Editing a minibinder against a Cytophagales steroid delta-isomerase

The binder covered a mixed surface on a steroid delta-isomerase from Cytophagales. It comprised strands bearing leucine, phenylalanine and tyrosine, helical faces with both aromatic and polar side chains, and the adjoining loops. All structures and binding effects described here were predicted by computation, and none was measured.

Target sequence: MKPALLCLLLWLGASAVYAQKRPAKQPAPVAKPAQPAAPVAPPPAPAPVLSEAEQVVQRQLEAYNARNLDAFAATYHEQVELLTFPAVLRSKGIAKLREGYGQFFAQTPDLNCQIVHRTVLGNKVIDHERVTGLPNGQVLEAVAIYEVENGLIRRVTFVQ

Starting binder, 64 residues: GIFYGMMTVEQQRNFIIGIAEKEDSKEAAYAVLEEFAEFMGFNEEELKTFKKIADEVVEEKFNQ

Predicted starting complex, target first:
């Protein structure tokens, strides 16, 4: 892990060396009280990224579409809760999640989830999911309401 | 993403129909469905629901 080059560039833009006056030499005793130095343009801001909540839910989706149980489970809190709407608890804990999804992935080699629409509100990500690659050629639509805590999915409520 | 355990009963039936459709006998259909149930780690209520659906699907397919 060596992000040093980016940190170095950003630090140079904000250092005290650049906070002092930038023009030609000037006499030290300007008689004005507390006059600020000429502003230095800050470095360009980095491009915006997805929120922490949206990032983890997106990783969950990618793992689901790859049927990669280890990557999938890694996006979840150890005490994750799975519910059906409005609030019926169906499963608790990562061990139970691994059992259900692991066997489901094994039985559905063509599984694919397409996000029809996503809403992000704070720590919540609400996905309208369209799932294909199921037995009997069925197509399944559901809403999944993800609640994210500390970068991990703590709770999912499924609506159909 | 959603999985079998969060499906409605109707969706679960369609899933089970798809599994059983590949089999040529009642015995083979029950065998593959029992293996699926064993792997899914169903609780007592889930297993009861699954067995009811599985019986209906297999008997309809092979006893018409």
């Amino acid at each position: 892990m060596k992000p040093a080059l980016l940190c170095l560039l950003l630090w140079l833009g904000a250092s005290a060396v650049y906070a002092q006056k930038r023009p030609a030499k000037q006499p030290a005793p300007v008689a004005k009280p507390a006059q600020p130095a000429a502003p230095v343009a800050p470095p360009p801001a980095p491009a915006p990224v997805l929120s922490e909540a949206e990032q983890v839910v997106q990783r969950q989706l990618e793992a689901y579409n790859a049927r990669n149980l280890d990557a999938f489970a890694a996006t979840y809190h150890e005490q994750v809760e799975l519910l059906t709407f409005p609030a019926v608890l169906r499963s608790k804990g990562i061990a139970k999640l691994r059992e259900g999804y692991g066997q489901f992935f094994a039985q559905t080699p063509d599984l694919n989830c397409q996000i029809v629409h996503r809403t992000v509100l704070g720590n919540k990500v609400i996905d309208h999911e369209r799932v294909t690659g199921l037995p009997n050629g069925q197509v399944l639509e559901a809403v999944a309401i993800y609640e994210v805590e500390n970068g991990l999915i703590r709770r999912v409520t499924f609506v159909q | 993403g959603i999985f079998y355990g969060m499906m409605t009963v109707e969706q679960q039936r369609n899933f089970i129909i798809g599994i059983a459709e590949k089999e040529d006998s009642k015995e083979a259909a029950y065998a593959v469905l029992e293996e699926f149930a064993e792997f899914m780690g169903f609780n007592e209520e889930e297993l009861k629901t699954f067995k009811k659906i599985a019986d209906e699907v297999v008997e309809e397919k092979f006893n018409q």

The binder met this surface with its N-terminal loop, its first two helices and the loop after them. Each candidate carried one edit to the template, meaning the best design so far, and was compared with it. Edited positions always belong to the binder.

Candidate 1. Gly18→Ser added a small polar side chain in helix 1, where the glycine had grazed target Pro135 and Asn136. The edit made for a worse predicted binder. Ser18 packed against Pro135, but binder Ile2 moved from target Phe158 and Gln160 toward Glu129, Glu141 and Ala142, and binder Phe3 lost target Leu82. Even a small side chain may have disturbed how the binder sat.

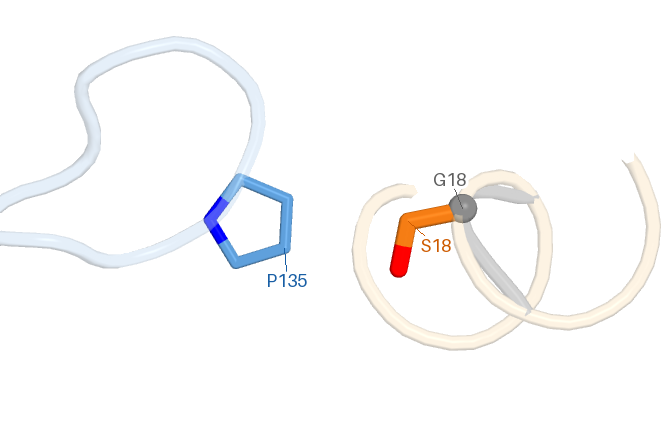
Gly18→Ser beside target Pro135, with the old binder laid onto the new pose, the old residue gray, the new one orange and target residues blue. In every panel, a dashed line is a polar contact in that particular model; the text follows the consensus of the predictions, so the two can differ.

Candidate 2. Ile19→Val shortened a helix 1 side chain that had only brushed target Pro135. This likely made the binder much looser than the template. Val19 lightly touched target Gln107, binder Ile2 shifted as in candidate 1, and binder Phe3 lost target Gly100. So faint an original contact hardly explained the loss; the isoleucine may have supported the binder's own packing.

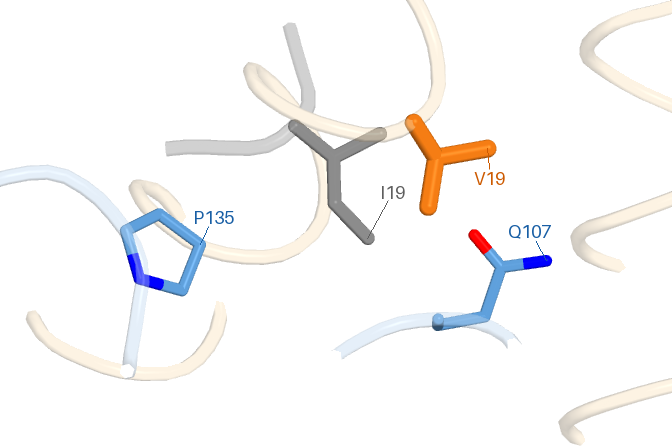
Ile19→Val with target Gln107 and Pro135.

Candidate 3. Gln11→Trp replaced a helix 1 residue that had packed on target Leu140, hydrogen-bonded to Gln160 and made a backbone hydrogen bond with Gln138. It was likely a large setback. Trp11 rested against Gln138 and Leu140 without those bonds, the pose shifted, and binder Met6 lost its backbone bond with target Gln160. Bulk apparently could not replace the amide's polar links.

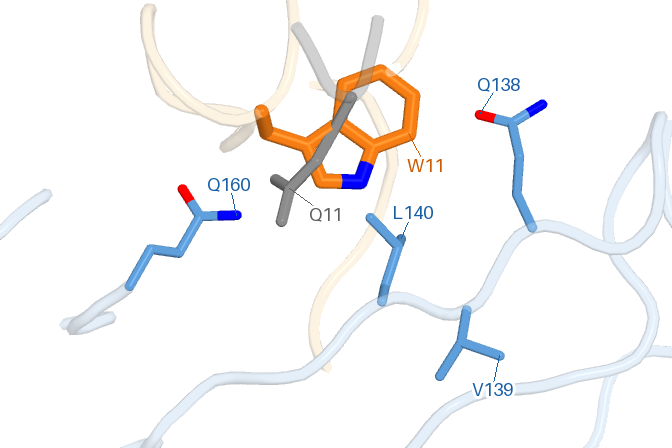
Gln11→Trp with target Gln138, Val139, Leu140 and Gln160.

Candidate 4. Asn14→Pro altered a helix 1 residue in loose contact with target Pro135, Asn136 and Gln138. Given this edit, the binder was expected to bind far worse. Pro14 packed on Pro135, but the pose moved, separating binder Met6 from target Leu82 and binder Met7 from target Phe104. Proline lacks the backbone NH that a helix needs and probably distorted this one.

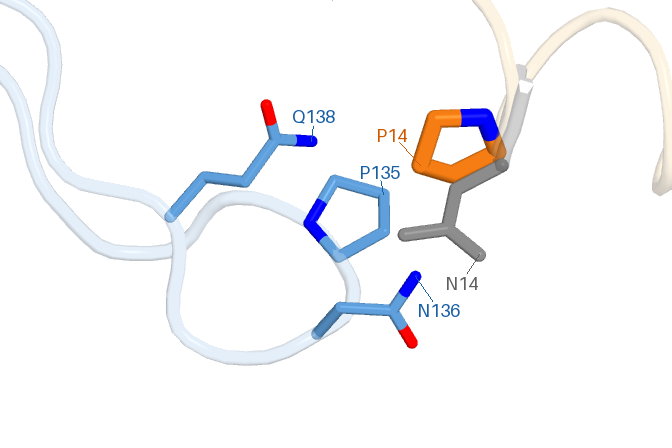
Asn14→Pro with target Pro135, Asn136 and Gln138, the old binder laid onto the new pose.

Candidate 5. Gln11→Phe put a smaller aromatic ring at the position that had engaged target Gln138, Leu140 and Gln160. The result was a steep decline in predicted binding. Like tryptophan, Phe11 packed on Gln138 and Leu140 without hydrogen bonding, and the backbone bond between binder Met6 and target Gln160 again disappeared. The two variants suggested that this site needed glutamine's slim, polar side chain.

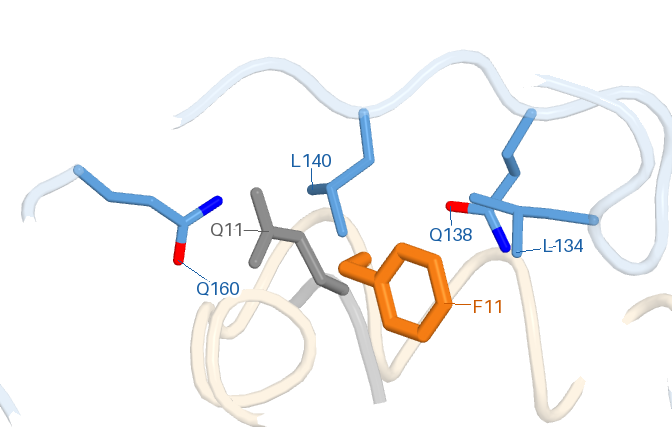
Gln11→Phe with target Leu134, Gln138, Leu140 and Gln160.

Candidate 6. Gly18→Leu placed a branched hydrophobic group where glycine had skirted target Pro135 and Asn136. The variant's modelled binding fell far below the template's. Leu18 contacted Pro135, while binder Ile2 and Phe3 gave up the same contacts as with serine. Since polar and nonpolar replacements both lost ground, lack of room seemed the likelier cause.

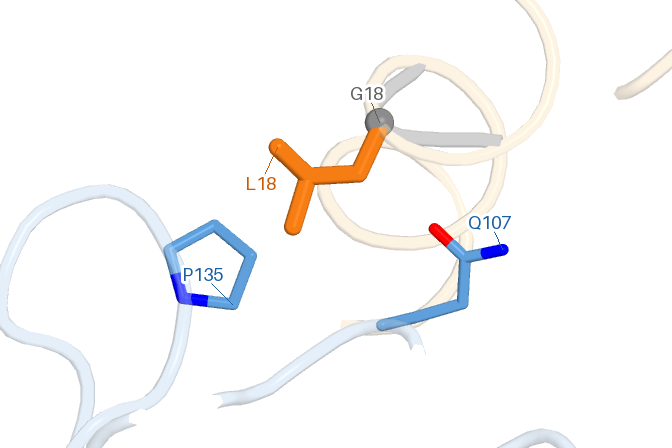
Gly18→Leu with target Gln107 and Pro135, the old binder laid onto the new pose.

Candidate 7. Gly1→Met gave a side chain to the N-terminal residue, whose backbone had hydrogen-bonded to target Gln60, Tyr101 and Tyr146. Against the target, this made for a worse binder in the prediction. Met1 kept those bonds and packed on Gln60, Leu61, Tyr64, Cys113 and Glu129. However, binder Ile2 lost its backbone bond with target Glu129 and its contact with Gln160, so the added packing probably came at its neighbour's expense.

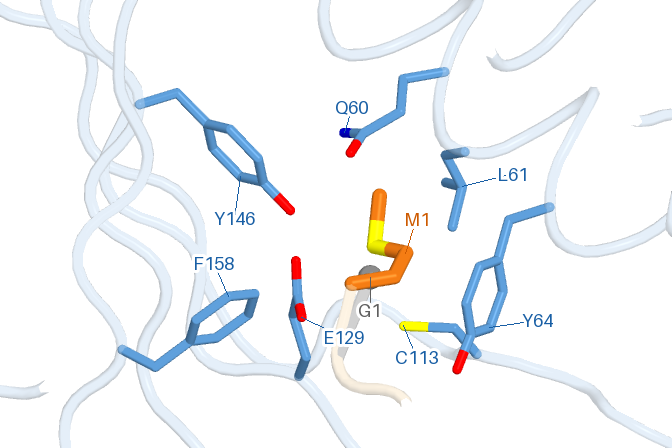
Gly1→Met with target Gln60, Leu61, Tyr64, Cys113, Glu129, Tyr146 and Phe158.

Candidate 8. Met40→Leu changed a helix 2 residue that had lain against target Gly100 and Gln103. The binder was predicted to be neither tighter nor looser, and the template was retained. Leu40 only skimmed Gly100, and binder Gly41 lost its backbone bond with target Lys96. These contacts appeared to contribute little.

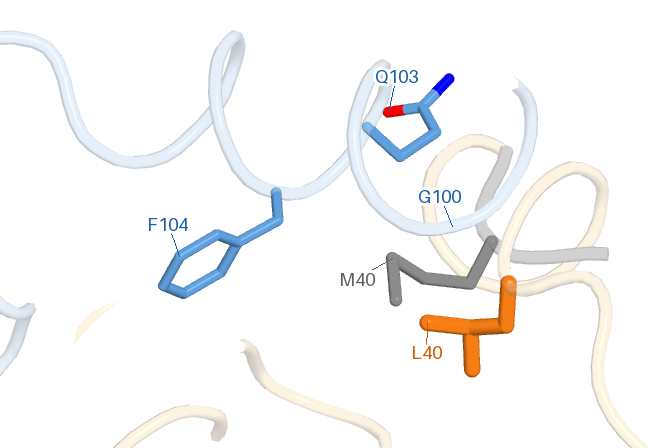
Met40→Leu with target Gly100, Gln103 and Phe104.

Candidate 9. Phe15→Val removed a helix 1 ring that had nestled among target Phe104, Thr108 and Pro135. This was likely a severe setback. The complex could not be modelled with confidence, so no new contacts could be assigned. Valine, short and less suited to a helix, presumably could not fill the space between the target's helix and loop.

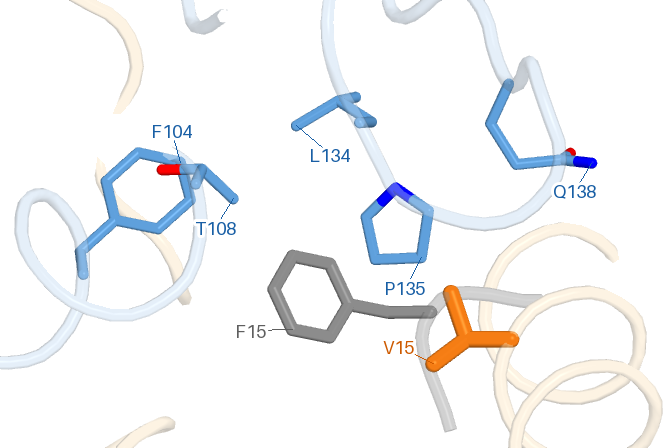
Phe15→Val with target Phe104, Thr108, Leu134, Pro135 and Gln138.

Candidate 10. Ile17→Met straightened a branched helix 1 side chain that had packed on target Asn136. With it, the binder was expected to bind better, and this candidate became the template. Met17 made only slight contact with Asn136, so the contacts did not explain the gain. Methionine's greater preference for helices may have helped.

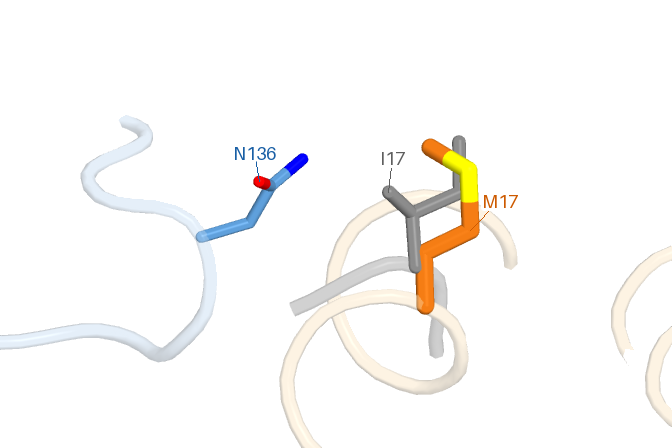
Ile17→Met with target Asn136.

Candidate 11. Glu46→Ala, made on the Met17 template, removed a helix 3 charge that had lain just within reach of target Lys96. It brought no real shift in computed binding and was not kept. Ala46 had no persistent target contact. Any attraction between the glutamate and lysine was probably too weak to matter.

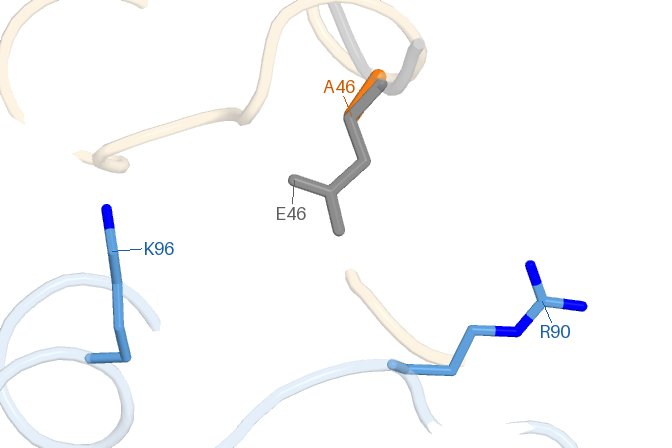
Glu46→Ala with target Arg90 and Lys96.

Candidate 12. Met6→Leu edited an N-terminal loop residue that had spanned target Leu82, Arg90 and Phe158 and made a backbone bond with Gln160. In the prediction, this variant greatly underperformed the template. Leu6 retained Phe158 and the bond but no longer reached Leu82 or Arg90, and binder Ile2 and Phe3 also lost contacts. Methionine's length and flexibility seemed necessary to bridge this patch.

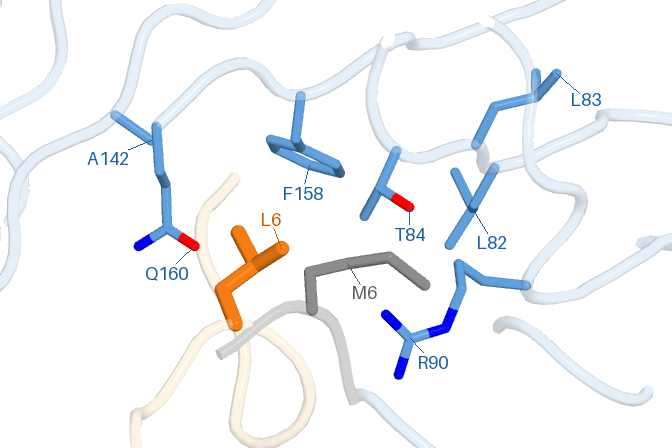
Met6→Leu with target Leu82, Leu83, Thr84, Arg90, Ala142, Phe158 and Gln160.

Candidate 13. Phe3→Leu replaced the loop ring that had packed on target Leu82, Gly100, Tyr101 and Phe104. The edit made for a much worse modelled binder. Leu3 lost Leu82 while keeping the others, and binder Met7 left target Leu134. A broad, flat ring probably filled this partly aromatic pocket more completely than leucine could.

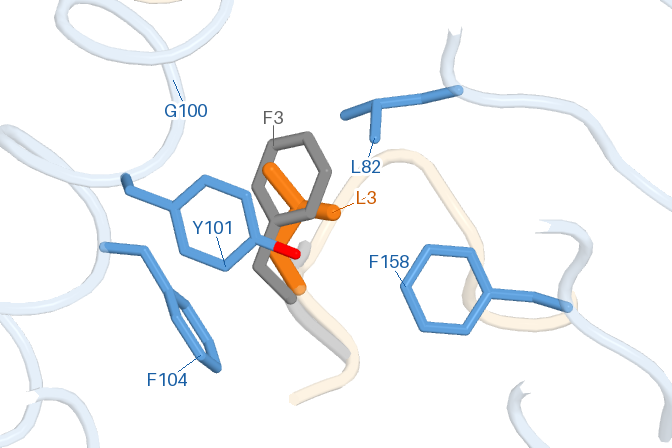
Phe3→Leu with target Leu82, Gly100, Tyr101, Phe104 and Phe158.

Candidate 14. Phe36→Thr put a small polar residue in helix 2, where the ring had covered target Gln103 and Gln107. It likely left the binder far looser than the template. Thr36 scarcely reached either glutamine. Although polar, glutamines offer methylenes and flat amides for a ring to rest on, and threonine was probably too short to use them.

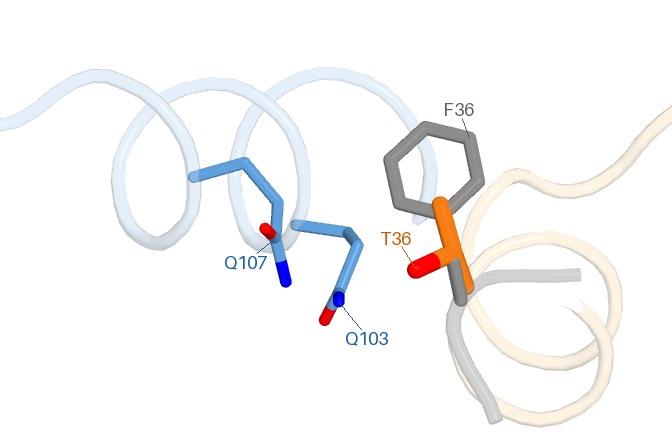
Phe36→Thr with target Gln103 and Gln107.

Candidate 15. Gly18→Trp introduced the largest side chain where glycine had passed close to target Pro135 and Asn136. This was likely a major step backward. Trp18 packed on Gln107 and Pro135, but binder Gln11 lost its backbone bond with target Gln138. As with serine and leucine, new local packing accompanied losses elsewhere, consistent with crowding.

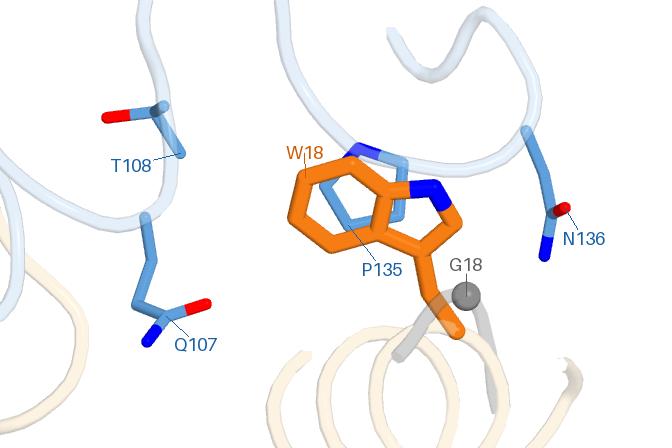
Gly18→Trp with target Gln107, Thr108, Pro135 and Asn136.

Candidate 16. Asn14→Gln lengthened the amide that had hovered near target Pro135, Asn136 and Gln138. The edited binder was expected to bind about as well as the template, which stayed in place. Gln14 formed a hydrogen bond with Asn136, perhaps merely replacing bonds to water. Set beside proline, this suggested that helix geometry mattered more here than the side chain's contacts.

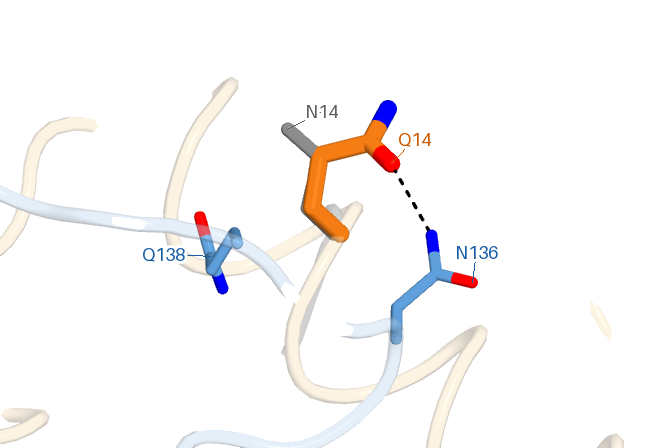
Asn14→Gln with target Asn136 and Gln138.

Candidate 17. Phe36→Leu substituted an aliphatic group for the ring lying across target Gln103 and Gln107. A sharp drop in predicted binding followed. Leu36 held Gln107 but lost Gln103, while binder Met6 and Met7 lost target Leu82 and Leu134, respectively. Taken with threonine, this implied that the site needed the ring's breadth as well as its hydrophobicity.

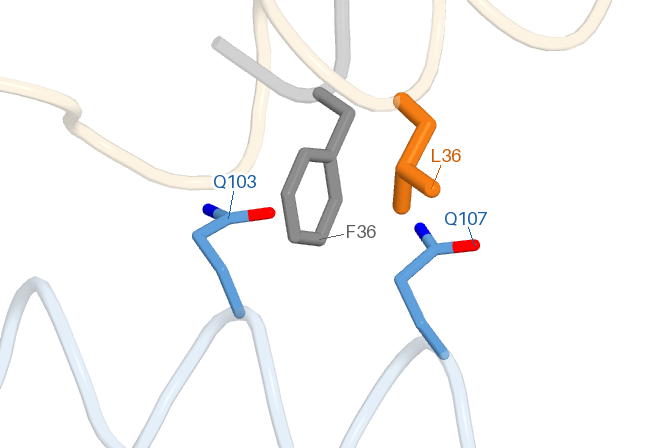
Phe36→Leu with target Gln103 and Gln107.

Candidate 18. Ile2→Glu charged a loop residue that had packed on target Val131, Phe158 and Gln160 and made backbone bonds with Tyr64 and Glu129. The variant's computed binding lagged far behind the template's. Glu2 hydrogen-bonded to Gln160 and gained packing on Leu140 and Ala142, but lost Val131 and the Glu129 bond. A carboxylate was probably costly among hydrophobic residues and near another acid.

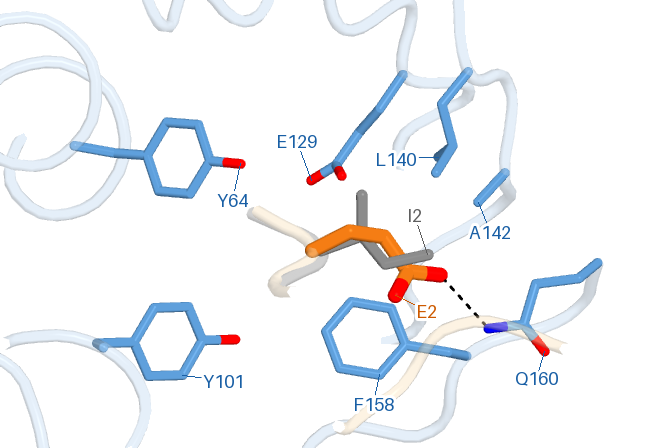
Ile2→Glu with target Tyr64, Tyr101, Glu129, Leu140, Ala142, Phe158 and Gln160.

Candidate 19. Phe39→Lys exchanged a helix 2 ring that had rested on target Gln103 for a flexible, positive side chain. It was likely an improvement and was carried forward. Lys39 still packed on Gln103, with no new polar bond to explain the gain. Lysine may have suited this polar edge by preserving the packing while turning its charge toward water.

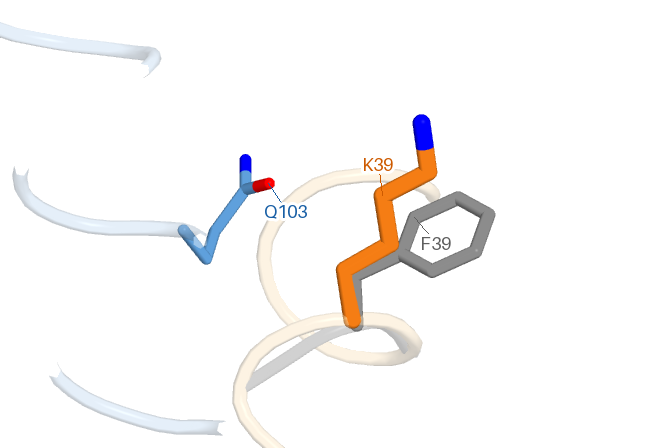
Phe39→Lys with target Gln103.

The best design overall carried Ile17→Met/Phe39→Lys. It was predicted to bind far better than the starting binder, and its interface was modelled with confidence.

Final sequence: GIFYGMMTVEQQRNFIMGIAEKEDSKEAAYAVLEEFAEKMGFNEEELKTFKKIADEVVEEKFNQ

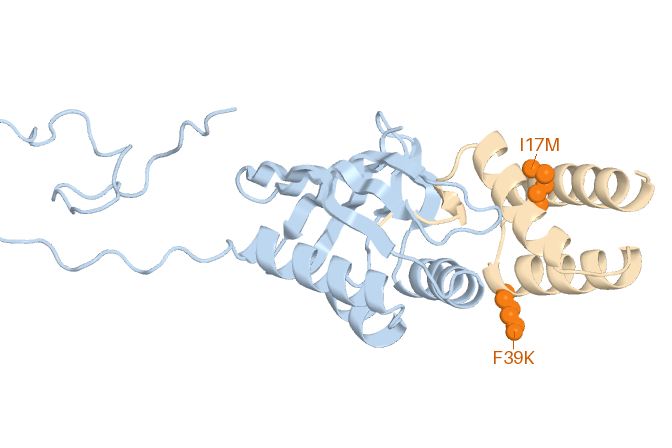
The final complex, with the target pale blue, the binder pale orange and the side chains that differ from the start as orange spheres.

The predictions favored a closely fitted N-terminal loop. Binder position 1 did better as glycine, its backbone bonded to target Gln60, Tyr101, Glu129 and Tyr146. Position 2 favored a hydrophobic side chain by target Phe158, position 3 an aromatic ring among Leu82, Tyr101 and Phe104, and position 6 a long, flexible chain reaching Leu82 and Arg90. Binder Met7 also packed on target Phe104, Leu134 and Leu140, but was never varied.

In the helices, the predictions favored glutamine at position 11 for hydrogen bonding to target Gln160, glycine at 18, isoleucine at 19, and phenylalanine at both 15, against target Phe104 and Pro135, and 36, across Gln103 and Gln107. The modelled gains came at lightly engaged positions, with methionine at 17 and lysine at 39, while 14, 40 and 46 each tolerated a substitution. The changes to avoid were shrinking the rings at 3, 15 or 36, a negative charge at 2, aromatics at 11, proline at 14, and added bulk at 1 or 18, where extra contacts came with weaker predicted binding.